Editing a minibinder against Cas2

The target was the CRISPR-associated endoribonuclease Cas2 from Brooklawnia sp., and the starting design was a 91-residue minibinder. All structures and binding effects described here were predicted by computation, not measured.

Target sequence: MTLIAAYDVRDDDRRAHLAAMLQSLGDRIQKSVFVLMVDSDSFSELRLRARQIIDTDTDSLLFFRQCATCWESHVPLGQGHVPDEVTHWAVF

Starting design: GVRIELSLERRGDNVEVYKIIYEGDKKEKYQLMKMNLKTISLEKFEEEMNFYLNLYRRKYKMKGLEEEFKELEKIFKREVRRIKRLIRRLQ

Predicted complex (target, then binder):
């Protein structure tokens, strides 16, 4: 499944920790926005760990499910970009 | 190309583990873990690093890059061993 994760986390330590987790599982597309391509088990684990990281009284984390074809129709403007098929980074 | 390394930084009584990603002229730095020197644990460090490795494995699998993950796994494990040795010296 394809997910857009967007967050608003004020504390620097919590925000850094959340970003590291999201980047490890997906790709950053804006400062506080990531795209994730995960199965349901990975998403369940992600939600459990994210709840341990954020302060549910002050922080915001949202996941939006996207159909694959809907995601492929994205339109970047300006500095916006999305992951492409370039994979050379995995070899080094 | 893209290159990944781990680094250990001491900031007062805290020790921070970073993943550094080099891509062309760009450098991205992600704090994977923060530990207090007084309570630092190699077991907790290894558990957290294994958590991230499993996330990387899933990411590469979903992208159809399982062969490329084999090389990343070797690099990551080598970096974890190096950081583990540095942590032992702080204890």
């Amino acid at each position: 499944m394809t997910l857009i994760a967007a967050y608003d986390v004020r504390d620097d330590d919590r925000r850094a920790h959340l970003a590291a987790m999201l980047q490890s599982l997906g790709d950053r597309i804006q400062k506080s926005v990531f795209v994730l391509m995960v199965d349901s088990d990975s998403f369940s684990e992600l939600r459990l760990r994210a709840r341990q990281i954020i302060d549910t009284d002050t922080d915001s984390l949202l996941f939006f499910r996207q159909c694959a074809t809907c995601w492929e129709s994205h339109v970047p403007l300006g500095q916006g970009h999305v992951p492409d098929e370039v994979t050379h980074w995995a070899v080094f | 190309g893209v290159r990944i390394e781990l680094s250990l930084e001491r900031r007062g009584d805290n020790v921070e583990v970073y993943k550094i990603i080099y891509e062309g002229d760009k450098k991205e730095k992600y704090q994977l873990m923060k530990m207090n020197l007084k309570t630092i644990s190699l077991e907790k460090f290894e558990e957290e690093m294994n958590f991230y490795l499993n996330l990387y494995r899933r990411k590469y699998k979903m992208k159809g890059l399982e062969e490329e993950f084999k090389e990343l796994e070797k690099i990551f494990k080598r970096e974890v061993r190096r950081i583990k040795r540095l942590i032992r010296r702080l204890q």

The binder's first helix lay across target residues A20 to D27 and also reached M37, V38, S42, E45 and R49. Alongside it, the binder's second and third strands met target D13, A19, A20, Q23 and R28. Each step edited the best design so far, called the parent sequence.

1. The first step combined Y to T at position 56, in the first helix, with L to Q at position 65, in a loop. Y56 had rested against target S24, while L65 had grazed target T87. The prediction was that the pair likely favored complex formation, and both edits were kept. The binder shifted, and T56 made a backbone-to-backbone hydrogen bond with S24, while Q65 had no lasting contact. Binder K19 gained a hydrogen bond to S24, and binder I21 met target Q23. The new seating may explain the gain, but neither edit was tested alone.

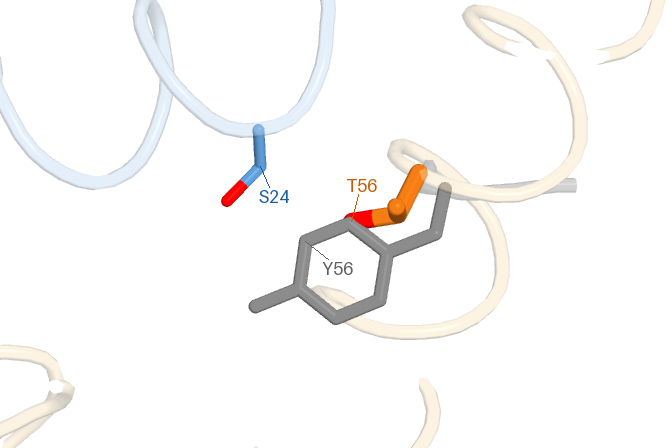
Y to T at position 56, with the old side chain in gray, the new one in orange and target S24 in blue. Here and below, any dashes link polar atoms that lie close in one sampled model; only those that persist from model to model count as bonds in the text.

2. Next came Y to H at position 30, in the third strand. The tyrosine had touched target A19, A20, Q23 and R28, hydrogen-bonding to the last. Modelled with the target, the variant was seemingly a far weaker binder. It could not be placed reliably, perhaps because histidine's smaller, more polar ring could not span that patch.

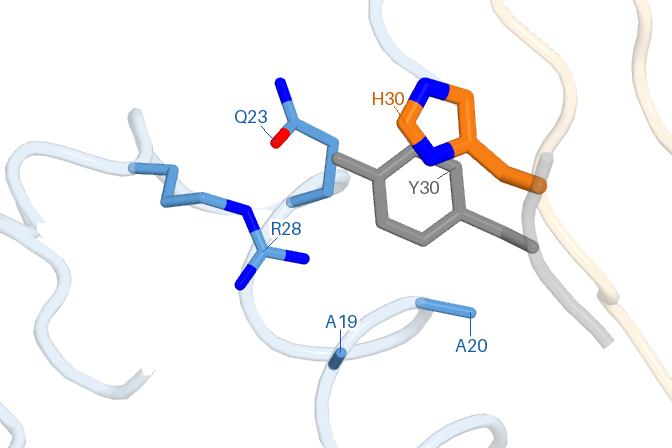
Y to H at position 30, with target A19, A20, Q23 and R28.

3. The edit L for Y at position 52 replaced a first-helix ring that lay against target A20 and M21. It was predicted to be strongly affinity-reducing. No dependable binding arrangement emerged, suggesting that leucine's hydrophobicity could not replace tyrosine's size and flat shape.

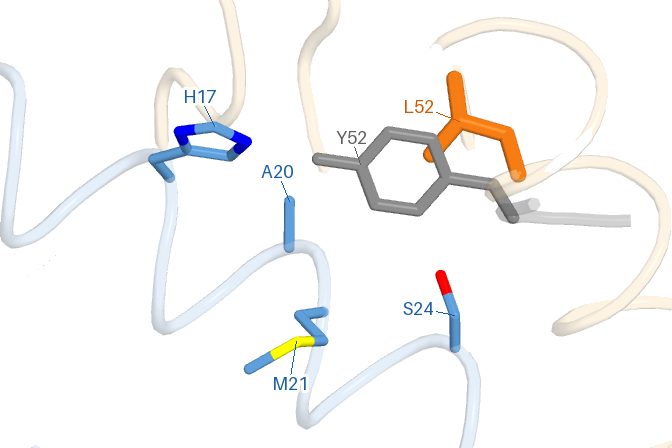
Y to L at position 52, overlaid on the parent's pose, with target H17, A20, M21 and S24.

4. This step paired Y to L at position 52 with K to D at position 63. Y52 had touched target A20 and M21, and K63, in the same helix, had formed a salt bridge with target D27. The variant was expected to lose much of its affinity. Its placement was uncertain. Aspartate might repel D27, but the edit at 52 had already been very costly alone.

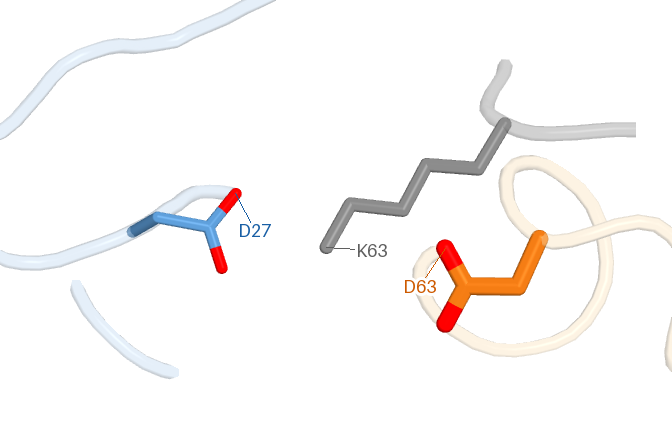
K to D at position 63, overlaid on the parent's pose, with target D27.

5. K to N at position 59 altered a first-helix lysine that touched target L25 and G26, hydrogen-bonded to the backbone of Q23 and G26, and formed a salt bridge with D27. The variant was predicted to bind less avidly than the parent sequence. N59 kept only the L25 contact, probably lacking the reach and charge for the rest.

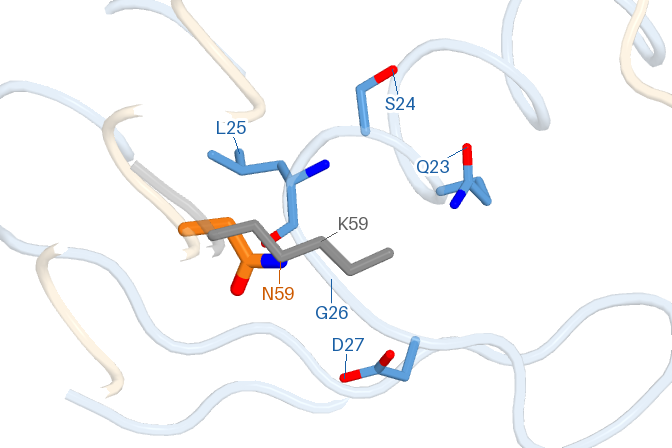
K to N at position 59, with target residues Q23 through D27.

6. L to T at position 55 changed a first-helix residue nestled against target M21, S24 and L25. In the model, this seemed to hurt binding badly. T55 touched S24 and L25 and hydrogen-bonded to S24, but lost M21. The binder moved, bringing its Y52 onto S24 and undoing the K19 and I21 gains of step 1. A hydrogen bond was apparently a poor trade for hydrophobic bulk.

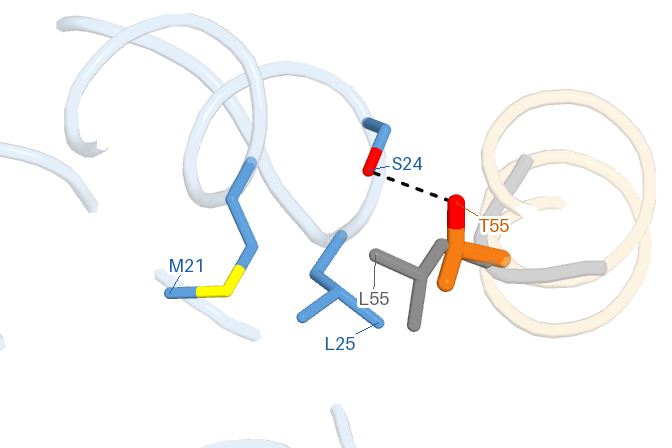
L to T at position 55, with target M21, S24 and L25.

7. K to E at position 59 revisited the lysine that engaged target D27 and the nearby backbone. By computation, it likely disfavored complex formation, and heavily. No convincing complex emerged. A negative charge facing D27 and backbone oxygens could explain why this cost more than neutral asparagine.

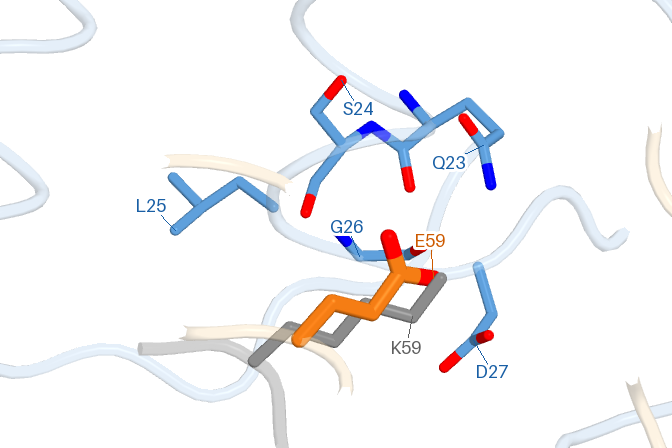
K to E at position 59, overlaid on the parent's pose, with target Q23 through D27.

8. Y to M at position 30 came with R to E at position 58. Y30 had covered target A19, A20, Q23 and R28, while R58, in the first helix, had a hydrogen bond to target S42 and a salt bridge to E45. The modelled variant appeared to be a weaker binder. M30 retained only A20 and Q23, and E58 touched target L25 and S42 but sat near the like-charged D39. Binder K19 lost its hydrogen bonds, and binder I21 left Q23. Reduced coverage and repulsion may both have contributed.

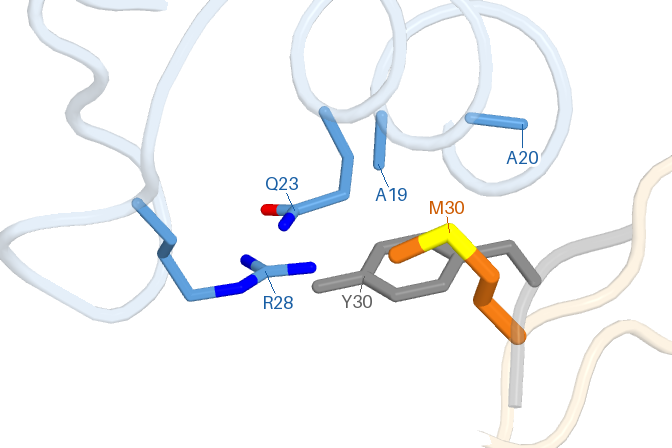
Y to M at position 30, with target A19, A20, Q23 and R28.

9. Q to R at position 31 replaced a third-strand glutamine that leaned on target A16. The edit was computed to be affinity-enhancing and joined the parent sequence. R31 kept A16 and reached target D13, packing against it and forming a salt bridge. That pairing probably outweighed the loss of binder K19's hydrogen bond to target S24.

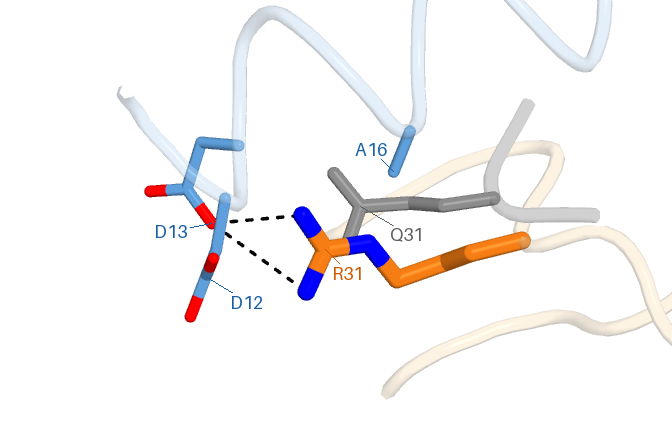
Q to R at position 31, with target D12, D13 and A16.

10. L to I at position 72 changed a second-helix residue with no persistent target contact. The variant was predicted to keep about the same affinity and was not adopted. I72 also stayed off the interface, and although binder K19 regained its bond to target S24, no clear benefit followed.

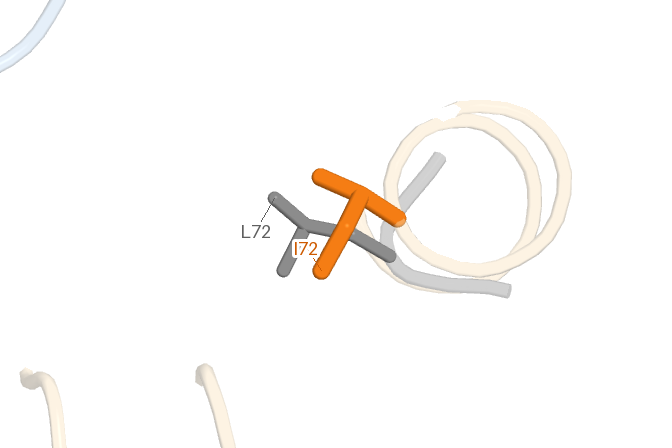
L to I at position 72, with no target residue near enough to draw.

11. R to K at position 58 swapped the arginine paired with target E45. The variant was expected to bind about as well as the parent sequence, which stayed unchanged. K58 preserved the salt bridge, suggesting that either long, positive side chain could serve.

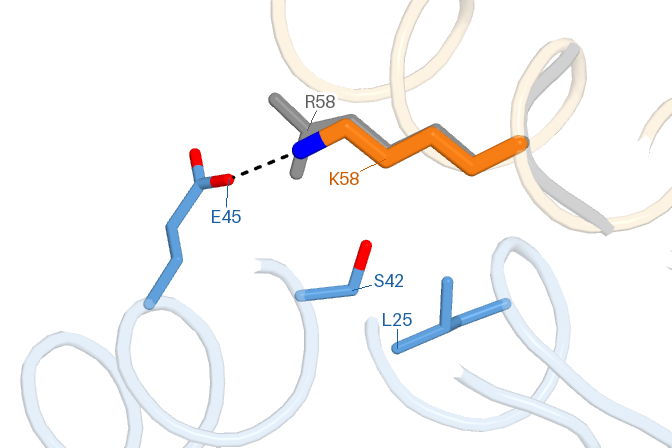
R to K at position 58, with target L25, S42 and E45.

12. K to V at position 34 was combined with M to E at position 62. K34, in the third strand, had a salt bridge to target D13, and M62, in the first helix, lay against target M37 and V38. Together the edits seemed to hurt predicted binding severely. V34 had no stable contact, while E62 kept both neighbors but brought negative charge near target D39. The lost bridge, the acid on a hydrophobic patch, or both could have been responsible.

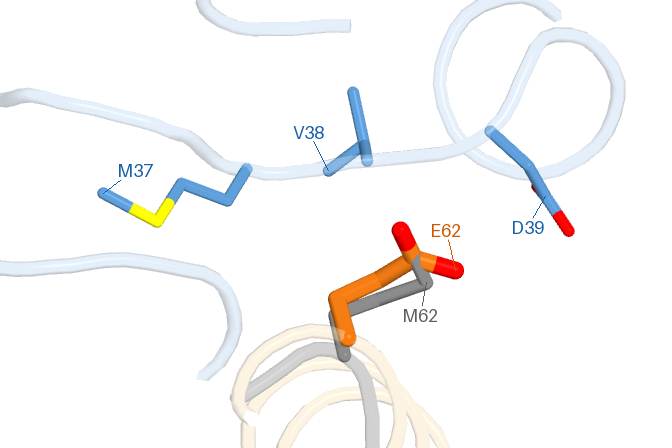
M to E at position 62, with target M37, V38 and D39.

13. L to F at position 55 returned to the leucine resting on target M21, S24 and L25. The edit was predicted to favor complex formation and was carried forward. F55 held those contacts and added target E45 and L46. The larger ring probably filled the space between the two target helices more completely.

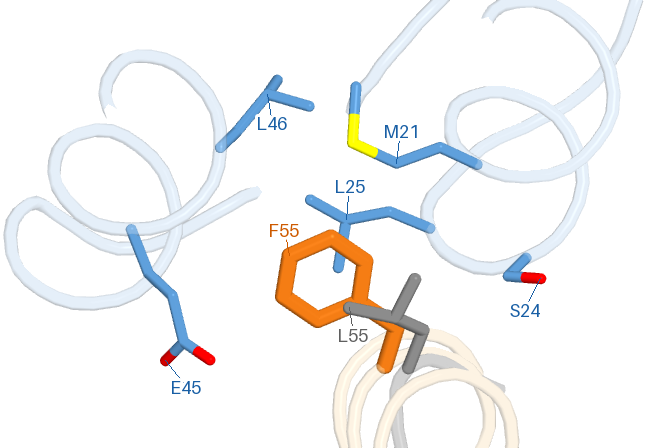
L to F at position 55, with target M21, S24, L25, E45 and L46.

14. Y to P at position 30 replaced the tyrosine spanning target A19, A20, Q23 and R28. Modelled in complex, the variant looked like a much weaker binder. It found no well-defined position. Proline lacks tyrosine's reach and hydroxyl, and may also have distorted the strand.

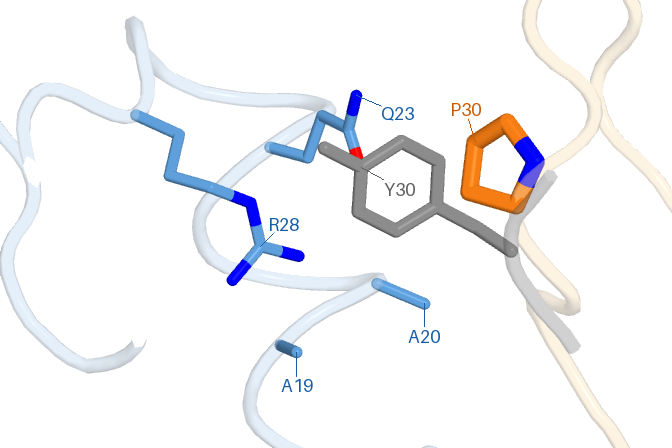
Y to P at position 30, with target A19, A20, Q23 and R28.

15. E to W at position 48 accompanied F to Q at position 55, both in the first helix. E48 had a salt bridge to target R49, and F55 had contacted target M21, S24, L25, E45 and L46. The combination was computed to be sharply affinity-reducing. With no trustworthy complex to inspect, losing the charge pair and making position 55 polar were both plausible causes.

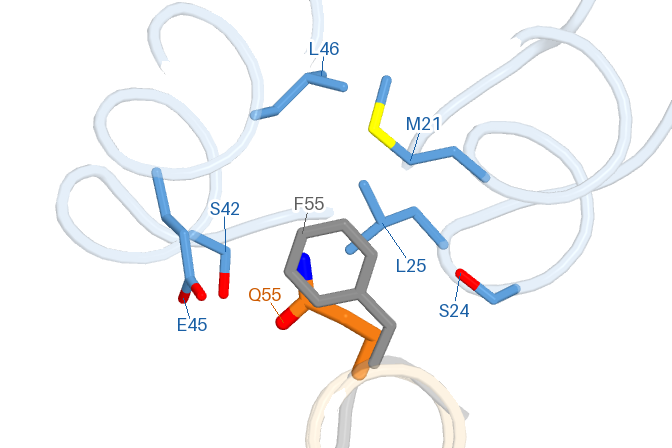
F to Q at position 55, overlaid on the parent's pose, with target M21, S24, L25, S42, E45 and L46.

16. L to N at position 32 changed a third-strand leucine that only brushed target A20. The variant was predicted to lose a great deal of affinity. It could not be positioned with confidence. So slight a contact did not explain the loss, though the leucine may have supported the binder's own fold.

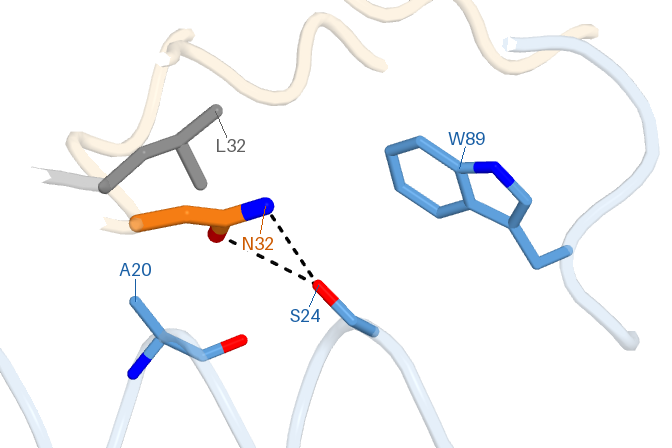
L to N at position 32, with target A20, S24 and W89.

The best design came from step 13 and carried Q to R at position 31, L to F at 55, Y to T at 56 and L to Q at 65. Its interface was modelled with confidence, and its predicted binding was far better than the starting design's.

Final sequence: GVRIELSLERRGDNVEVYKIIYEGDKKEKYRLMKMNLKTISLEKFEEEMNFYLNFTRRKYKMKGQEEEFKELEKIFKREVRRIKRLIRRLQ

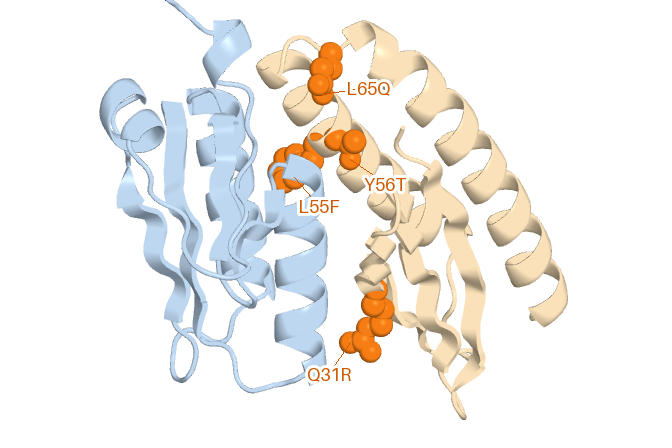
The final complex, with the target in pale blue, the binder in pale orange and side chains changed from the start as orange spheres.

Against this target, the predictions favored an aromatic center: binder F55 between the target helices, Y52 against target A20, and Y30 stretching from target A19 to R28. Binder F51 and M62 added hydrophobic packing, L32 mattered despite little contact, and T56 with Q65 helped as a pair.

Around that center, the favored designs matched charges. Binder R31 and K34 faced target D13, binder K59 and K63 faced target D27, arginine or lysine at 58 met target E45, and binder E48 met target R49. Single edits most clearly supported long, positive side chains at 31 and 59. The predictions argued against shrinking the tyrosines at 30 and 52, putting polar residues at 32 or 55, and placing acids near target D27 or, less certainly, D39.